Side-chain preferences of a nanobody against ApaG

An arginine on a strand of ApaG, the Co2+/Mg2+ efflux protein of Marinagarivorans algicola, places a positive charge in the site considered here. The same site includes a strand of small residues and a loop bearing an isoleucine. The binder is a 114-residue nanobody, altered in rounds that each start from the best design so far, called the working design. All structures and outcomes are computed, and none has been checked by experiment.

Target sequence: MSDPTSAKDETTALSQAVTVSVQTRFLAEQSQPRANRFVYSYEITISNNSLVPVQLLHRHWLITEEADAPHPPSTQKVDGPGVIGQQPVIQPQQHYRYASGAVITTPIGTMTGHYDMQTLEGLSFKVSIPTFALIQAHKLH

Starting nanobody: DVQLQESGGGLVQAGGSLRLSCAASGSDIKFFTTGWWRQAPGKEREFVARISFGGRITLADSVKGRFTISIDSAENTLALQMNRLKPEDTAVYYCFADMQRDYWGQGTQVTVSS

Predicted complex (target, then binder):
């Protein structure tokens, strides 16, 4: 028997059971600092620690560039279906890993966001992506 | 704003070769994760080949040893060299580019007859 509280608990549990980790790398060879072009790769691992298959339907990114005088801070939204052209179904206790990139016009930025996910039976939930920095290693202090 | 246009598709006999090209405009393609996906009738779009950030090349198992992916930075084009084609390779092939946003070409038909 299902009730509104039980359905809300189920989506909350799913959102917590699907976890995201990120590794980033500055791509010096693809960057042009003198032209305000800073390129990073990010590798995402999405782990389905639930008991049901889940499908990634949409990605939602917020990319923030810190100010670097005379350039003001800026924010950019990126929304789209899937990731790298796919809407993977991630089986219980499995993971999906992919890499993509970001270009920012100042030396330092951040990315954050979420995925819209759905069970195969049509239950929708969101999975948060932890905020991560787009920063060169030597600038970490 | 990036635009992608494929060319080079067509009809070929099994065992033959084709070279697909994808011309990019609006941005420098070498700064994207780029690749080729394909879709056969009644099937989901499937991954074929990719050049990721940093130049790493990944090929689907079904095409390893037969297909080669490359970028010509001077021409701003992505290429897929397809050798020893099989009837199972018949599909619409799509050029794909990703940097923050997804960009897809319109697709080019490849038909491999037995």
């Amino acid at each position: 028997m299902s009730d509104p509280t039980s359905a809300k608990d189920e989506t909350t549990a799913l959102s917590q059971a699907v976890t995201v980790s990120v590794q980033t790398r500055f791509l010096a060879e693809q960057s042009q600092p003198r032209a305000n072009r800073f390129v990073y790769s990010y590798e995402i691992t999405i782990s389905n620690n639930s008991l049901v298959p889940v499908q990634l339907l949409h990605r939602h990114w917020l990319i923030t560039e810190e100010a670097d005088a005379p350039h003001p801070p800026s924010t950019q939204k990126v929304d789209g279906p899937g990731v790298i052209g796919q809407q993977p179904v991630i089986q219980p206790q499995q993971h999906y890993r992919y890499a993509s990139g970001a270009v920012i016009t100042t030396p330092i930025g951040t990315m954050t966001g979420h995925y819209d996910m759905q069970t195969l039976e049509g239950l929708s939930f969101k999975v948060s992506i932890p905020t991560f920095a787009l920063i060169q290693a030597h600038k970490l202090h | 704003d990036v635009q992608l246009q494929e060319s080079g598709g067509g009809l070929v006999q099994a065992g033959g070769s084709l070279r697909l090209s994808c011309a990019a405009s609006g941005s420098d393609i070498k700064f994207f994760t780029t690749g080729w996906w394909r879709q056969a009738p009644g099937k989901e779009r499937e991954f074929v080949a990719r050049i990721s950030f940093g130049g790493r090349i990944t090929l689907a198992d079904s095409v390893k040893g037969r297909f080669t992916i490359s970028i010509d930075s001077a021409e701003n084009t992505l290429a897929l060299q397809m050798n020893r084609l099989k009837p199972e390779d018949t599909a619409v092939y799509y050029c794909f580019a990703d940097m923050q946003r997804d960009y897809w070409g319109q697709g080019t038909q490849v038909t491999v007859s037995s």

Numbering is sequential along each chain and follows no antibody scheme. At the start, the target arginine, R59, forms a salt bridge with binder D102 in CDR3. Binder residues D98 to Q100 lie along the target strand from S100 to V103, while F31 in CDR1 and F53 in CDR2 add aromatic contacts.

Round 1 makes the double change F53Q/D102E, and predicted affinity is lower. Binder F53 had rested on target L27, S41, S100 and G101, and D102 had paired with target R59. The variant cannot be placed reliably, so its contacts are unknown. Either the loss of a hydrophobic ring or the lengthening of the acid could be responsible, and the starting design stays.

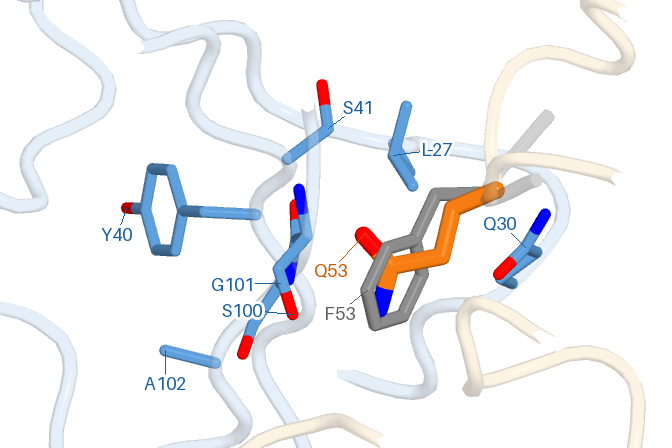
F53Q, with the old side chain in gray, the new in orange and target residues including L27, S41, S100 and G101 in blue. Throughout, dashed lines are the polar contacts of just the one model drawn; the discussion ignores those that don't recur across predictions.

In round 2, M99Q in CDR3 leaves predicted affinity about the same. The methionine lies against target G101, A102 and V103. Glutamine, similar in length but polar, keeps G101 and V103, and binder R101 gains a hydrogen bond to target Q76. The loss and gain may offset each other, and the working design retains methionine.

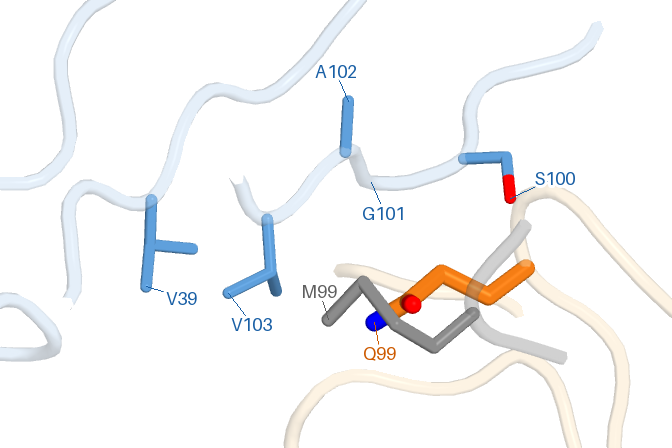
M99Q beside target V39 and the strand from S100 to V103.

With F31S in round 3, predicted affinity is higher. The CDR1 phenylalanine had packed against target Q30 and R37, which serine only grazes. Elsewhere, binder W37 gains a hydrogen bond to the backbone of target G85, and binder R50 gains one to target Q86. Removing a bulky ring from polar surroundings may let the nanobody settle closer to that loop. S31 is carried forward.

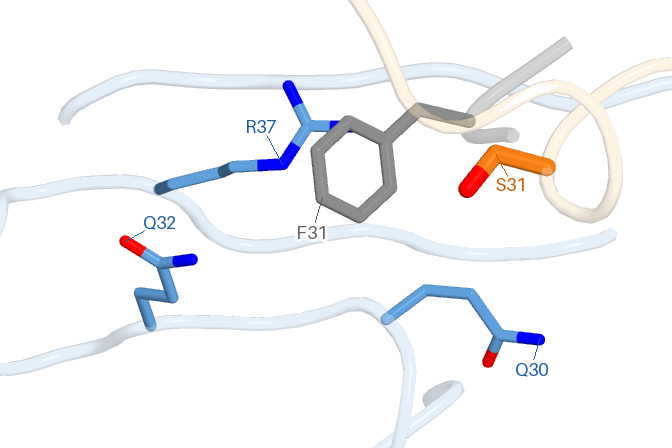
F31S near target Q30, Q32 and R37.

Round 4 introduces R50S in CDR2 and gives lower predicted affinity. The arginine had both leaned on target I84 and hydrogen-bonded to Q86, roles that suit its long aliphatic stem and polar tip. Serine is probably too short for either, although the variant yields no dependable model of the complex. The change is dropped.

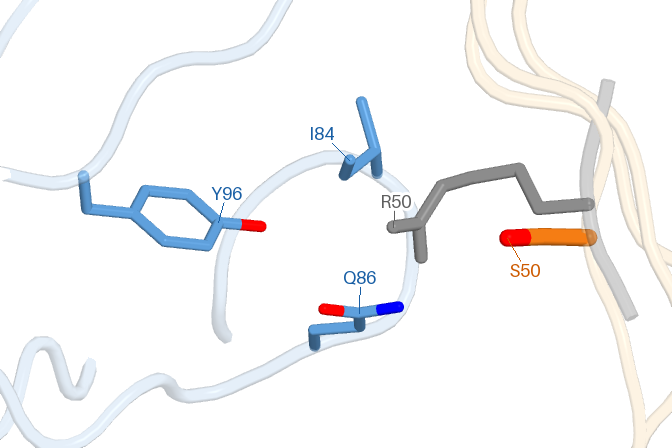
R50S with target I84, Q86 and Y96.

For R50G, in round 5, predicted affinity is also lower. Glycine has no side chain to extend toward target I84 and Q86, and it makes no consistent contact with the target. Together with the serine result, this suggests that the position needs reach, and R50 remains.

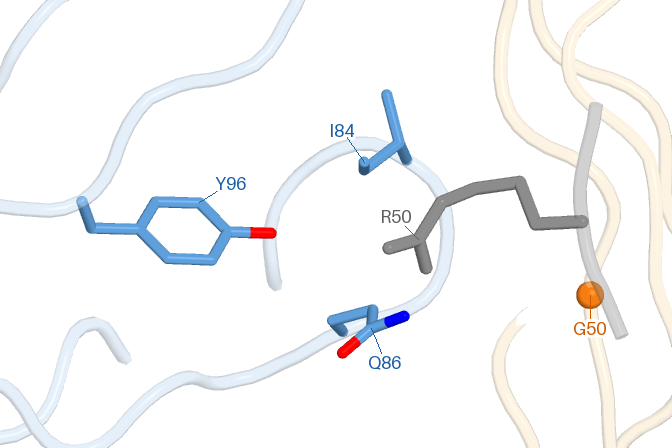
R50G opposite target I84, Q86 and Y96.

The change in round 6 is F53I, which raises predicted affinity. In the working design, the CDR2 ring covers target L27, S41, A99, S100 and G101, whereas isoleucine keeps L27, S41 and S100. Binder W37 also loses its hydrogen bond to target G85, and binder Q100 its packing against target V103. These losses do not explain the improvement, though a compact hydrophobic side chain may fit with less strain. I53 joins the working design.

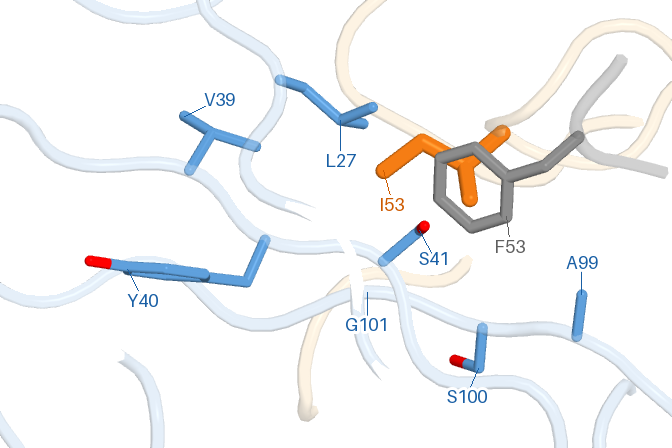
F53I among target L27, S41, A99, S100 and G101.

Round 7 tests K30R in CDR1, with predicted affinity essentially unchanged. Lysine only brushes target Q30, a helix residue, while arginine packs against it. The positive charge is conserved, and the closer contact appears to add little. The working design keeps lysine.

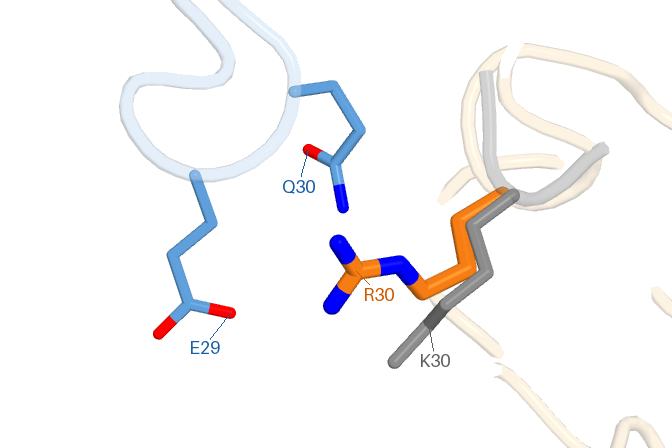
K30R next to target E29 and Q30.

After F96W in round 8, predicted affinity is much lower. This CDR3 phenylalanine sits on target I84 and G85, but tryptophan retains only I84. Binder T33 loses its hydrogen bond to the backbone of target A99, although binder I53 picks up target G101. A glycine lets a flat ring approach the backbone closely, and the larger indole may not fit the same space without displacing its neighbours. F96 stays.

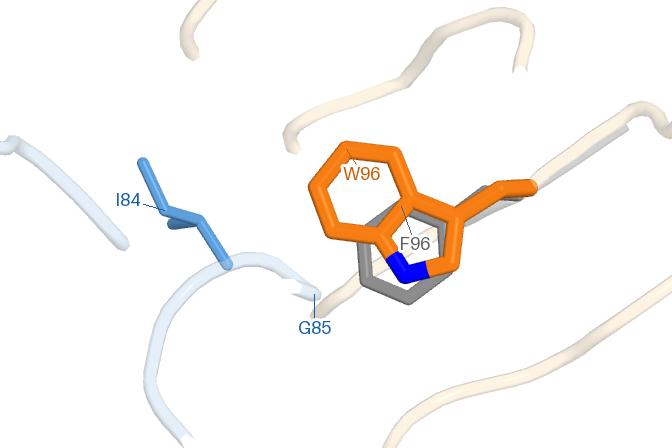
F96W at target loop residues I84 and G85.

Round 9 brings R50H, and predicted affinity falls. Histidine scarcely reaches target I84 and Q86, so the packing and hydrogen bond of arginine are gone. Binder F47 comes to rest on target Q86, but binder F96 loses target G85. Like serine and glycine, histidine seems too short to replace arginine, and it is set aside.

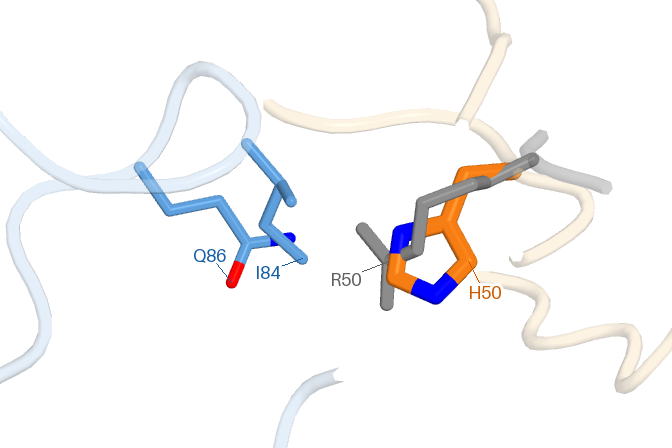
R50H facing target I84 and Q86.

In round 10, R56Y/F96I gives much lower predicted affinity. Binder R56 in CDR2 had formed a salt bridge with target E43, and F96 had covered target I84 and G85. No trustworthy arrangement emerges for the variant. Tyrosine removes the charge and isoleucine the flat ring, but their effects cannot be separated, and neither is kept.

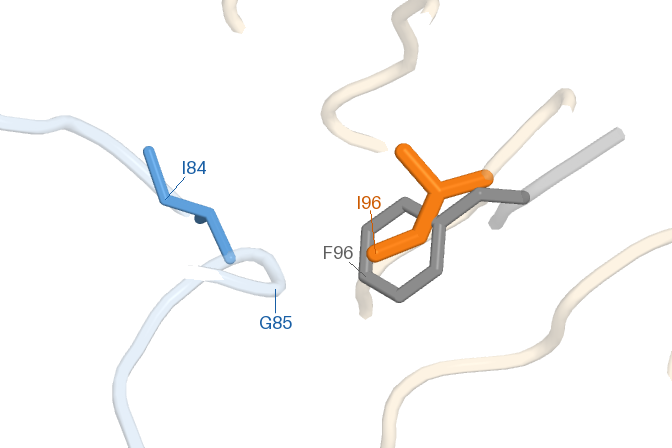
F96I beside target I84 and G85.

D102N, the change in round 11, lowers predicted affinity. The aspartate's salt bridge with target R59 gives way to glancing contacts with R59, P81 and G85. Since asparagine is nearly the same size but neutral, the comparison points to charge as the useful property at this CDR3 position. D102 is retained.

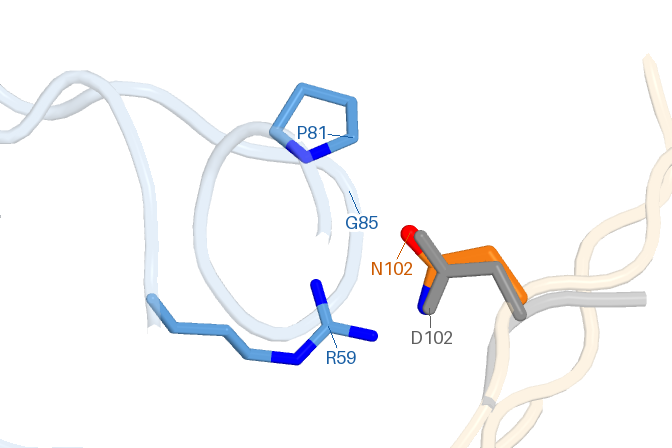
D102N with target R59, P81 and G85.

Round 12 makes the neighbouring change R101I, for which predicted affinity is lower. Arginine had hydrogen-bonded to the backbone of target K77 and lain against V78, whereas isoleucine merely skims target R59. Binder Q100 also loses its backbone hydrogen bond with target G101. A short, branched residue probably cannot span the gap to target V78 and may disturb the course of CDR3, so R101 stays.

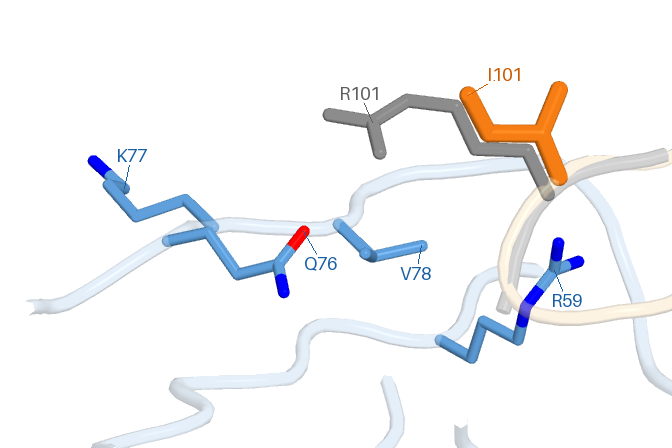
R101I near target R59, Q76, K77 and V78.

With Q100F in round 13, predicted affinity holds about level. Glutamine packs against target I63 and A102 and makes hydrogen bonds with R59 and the backbones of G101 and V103. Phenylalanine loses the last two bonds but extends the packing to target V78 and M111. Binder K30 and D98 gain backbone hydrogen bonds to target Q30 and S100 respectively, while binder S31 leaves Q30. Added hydrophobic contact seems roughly to repay the lost bonds, and Q100 remains in the working design.

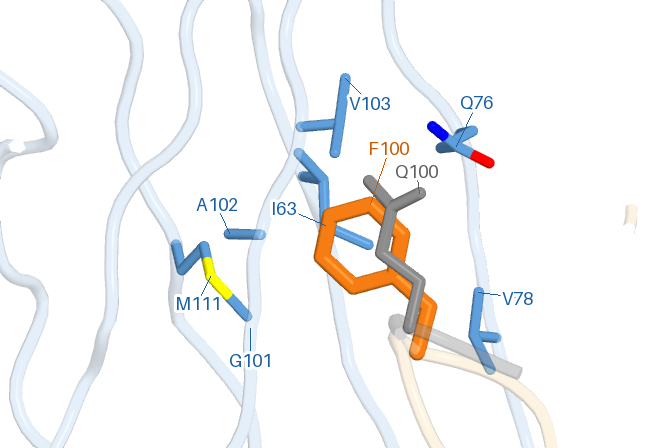
Q100F among target I63, V78, A102, V103 and M111.

Round 14 examines D98N, and predicted affinity hardly moves. In the working design, this CDR3 aspartate forms a salt bridge with target R59 and a hydrogen bond to target S100. Asparagine keeps only the hydrogen bond. Charge thus appears less important here than at binder position 102, perhaps because D102 still pairs with the arginine. The change is not adopted.

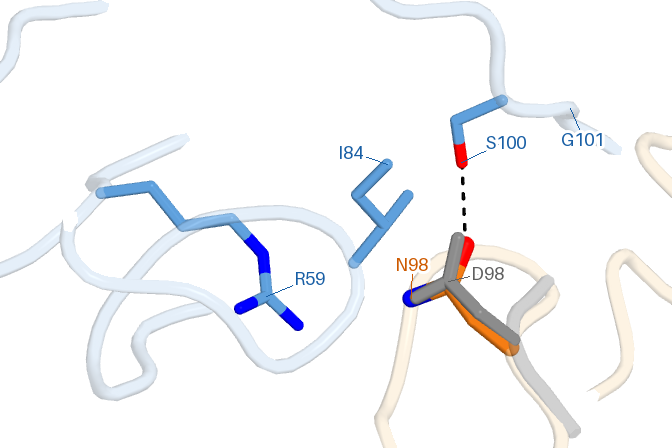
D98N with target R59, I84, S100 and G101.

Round 15 returns to M99Q, and now predicted affinity is much higher. Glutamine again keeps target G101 and V103 and gives up A102, but this time the residue makes backbone hydrogen bonds to target Y42 and S100. Binder D98 adds a backbone hydrogen bond to target S100 and binder K30 packs against target Q30, while binder R101 loses its bond to target K77. The background differs from round 2 only by F31S and F53I, which may position CDR3 so that glutamine allows closer pairing with the strand. Q99 is carried forward.

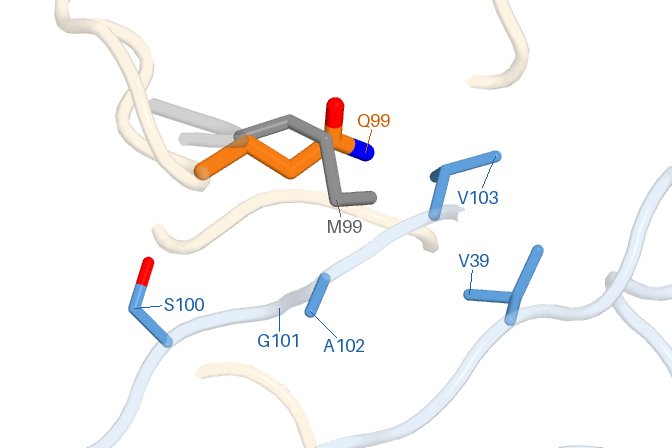
M99Q along target S100, G101, A102 and V103.

In round 16, K30R/G54L yields higher predicted affinity. Lysine had simply packed against target Q30. Arginine keeps that contact and adds a backbone hydrogen bond to Q30, a salt bridge with target E29 and a hydrogen bond to the E29 backbone. In CDR2, leucine reaches target E43 and A99, where glycine had no lasting contact, while binder S31 loses its packing against target Q30. The neutral result for K30R in round 7 might suggest that leucine matters more, but the background and the arginine's contacts both differ, so neither change can take sole credit. Both enter the working design.

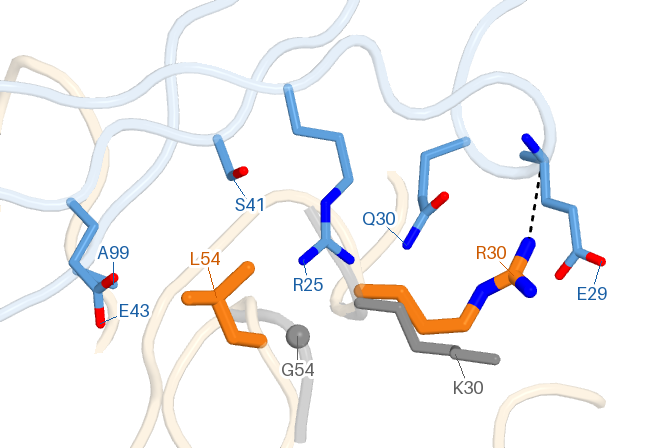
K30R/G54L with target E29, Q30, S41, E43 and A99.

Round 17 introduces S52F in CDR2, leaving predicted affinity about where it was. Serine hardly meets target A99, whereas phenylalanine lies against target I84, Y98 and A99. However, binder L54 shifts from target A99 to S41, and binder S31 loses target V39. The ring may redistribute packing more than it adds to it, and S52 is retained.

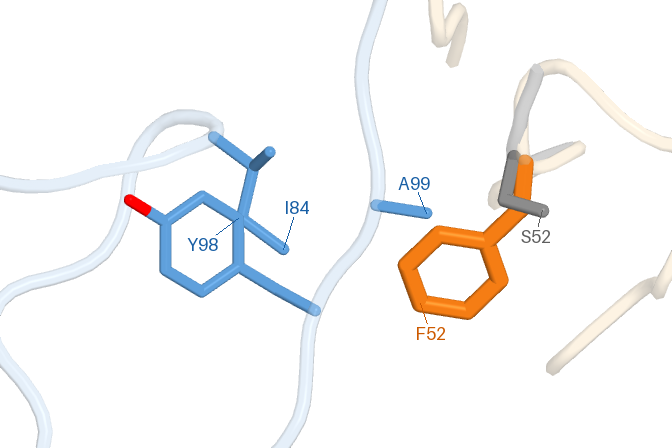
S52F beside target I84, Y98 and A99.

The best design overall is the working design from round 16, which carries K30R/F31S/F53I/G54L/M99Q. Its predicted affinity is much higher than that of the starting nanobody, and its interface is modelled with confidence.

Final nanobody: DVQLQESGGGLVQAGGSLRLSCAASGSDIRSFTTGWWRQAPGKEREFVARISILGRITLADSVKGRFTISIDSAENTLALQMNRLKPEDTAVYYCFADQQRDYWGQGTQVTVSS

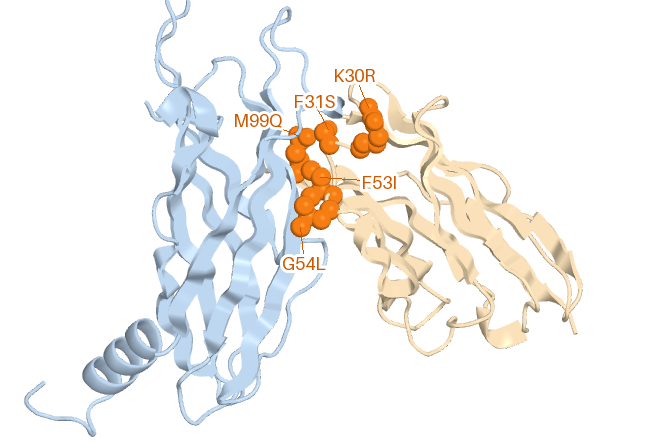
The final complex, with the target in pale blue, the binder in pale orange and the side chains that differ from the start as orange spheres.

Against this target, the predictions favor a CDR3 that hydrogen-bonds along the strand from S100 to V103 and offers an acid to R59. Binder position 102 prefers aspartate, while position 98 tolerates a neutral amide. Glutamine is favored at binder position 99, though only once S31 and I53 are present. Position 100 accepts glutamine or phenylalanine, and position 101 prefers a long arginine to isoleucine. The target loop from I84 to Q86 is best served by binder F96 and R50, supported by T33 and framework W37.

Around this core, the predictions favor a small residue at binder position 31, isoleucine at 53, and the combination of leucine at 54 with arginine at 30, the latter facing target E29. Binder R56 pairs with target E43, although its contribution is never isolated. The changes to avoid in the binder are shortening R50, enlarging F96 and neutralizing D102. Extra aromatic contact at positions 52 and 100 brings no predicted gain, so fit appears to matter more than bulk.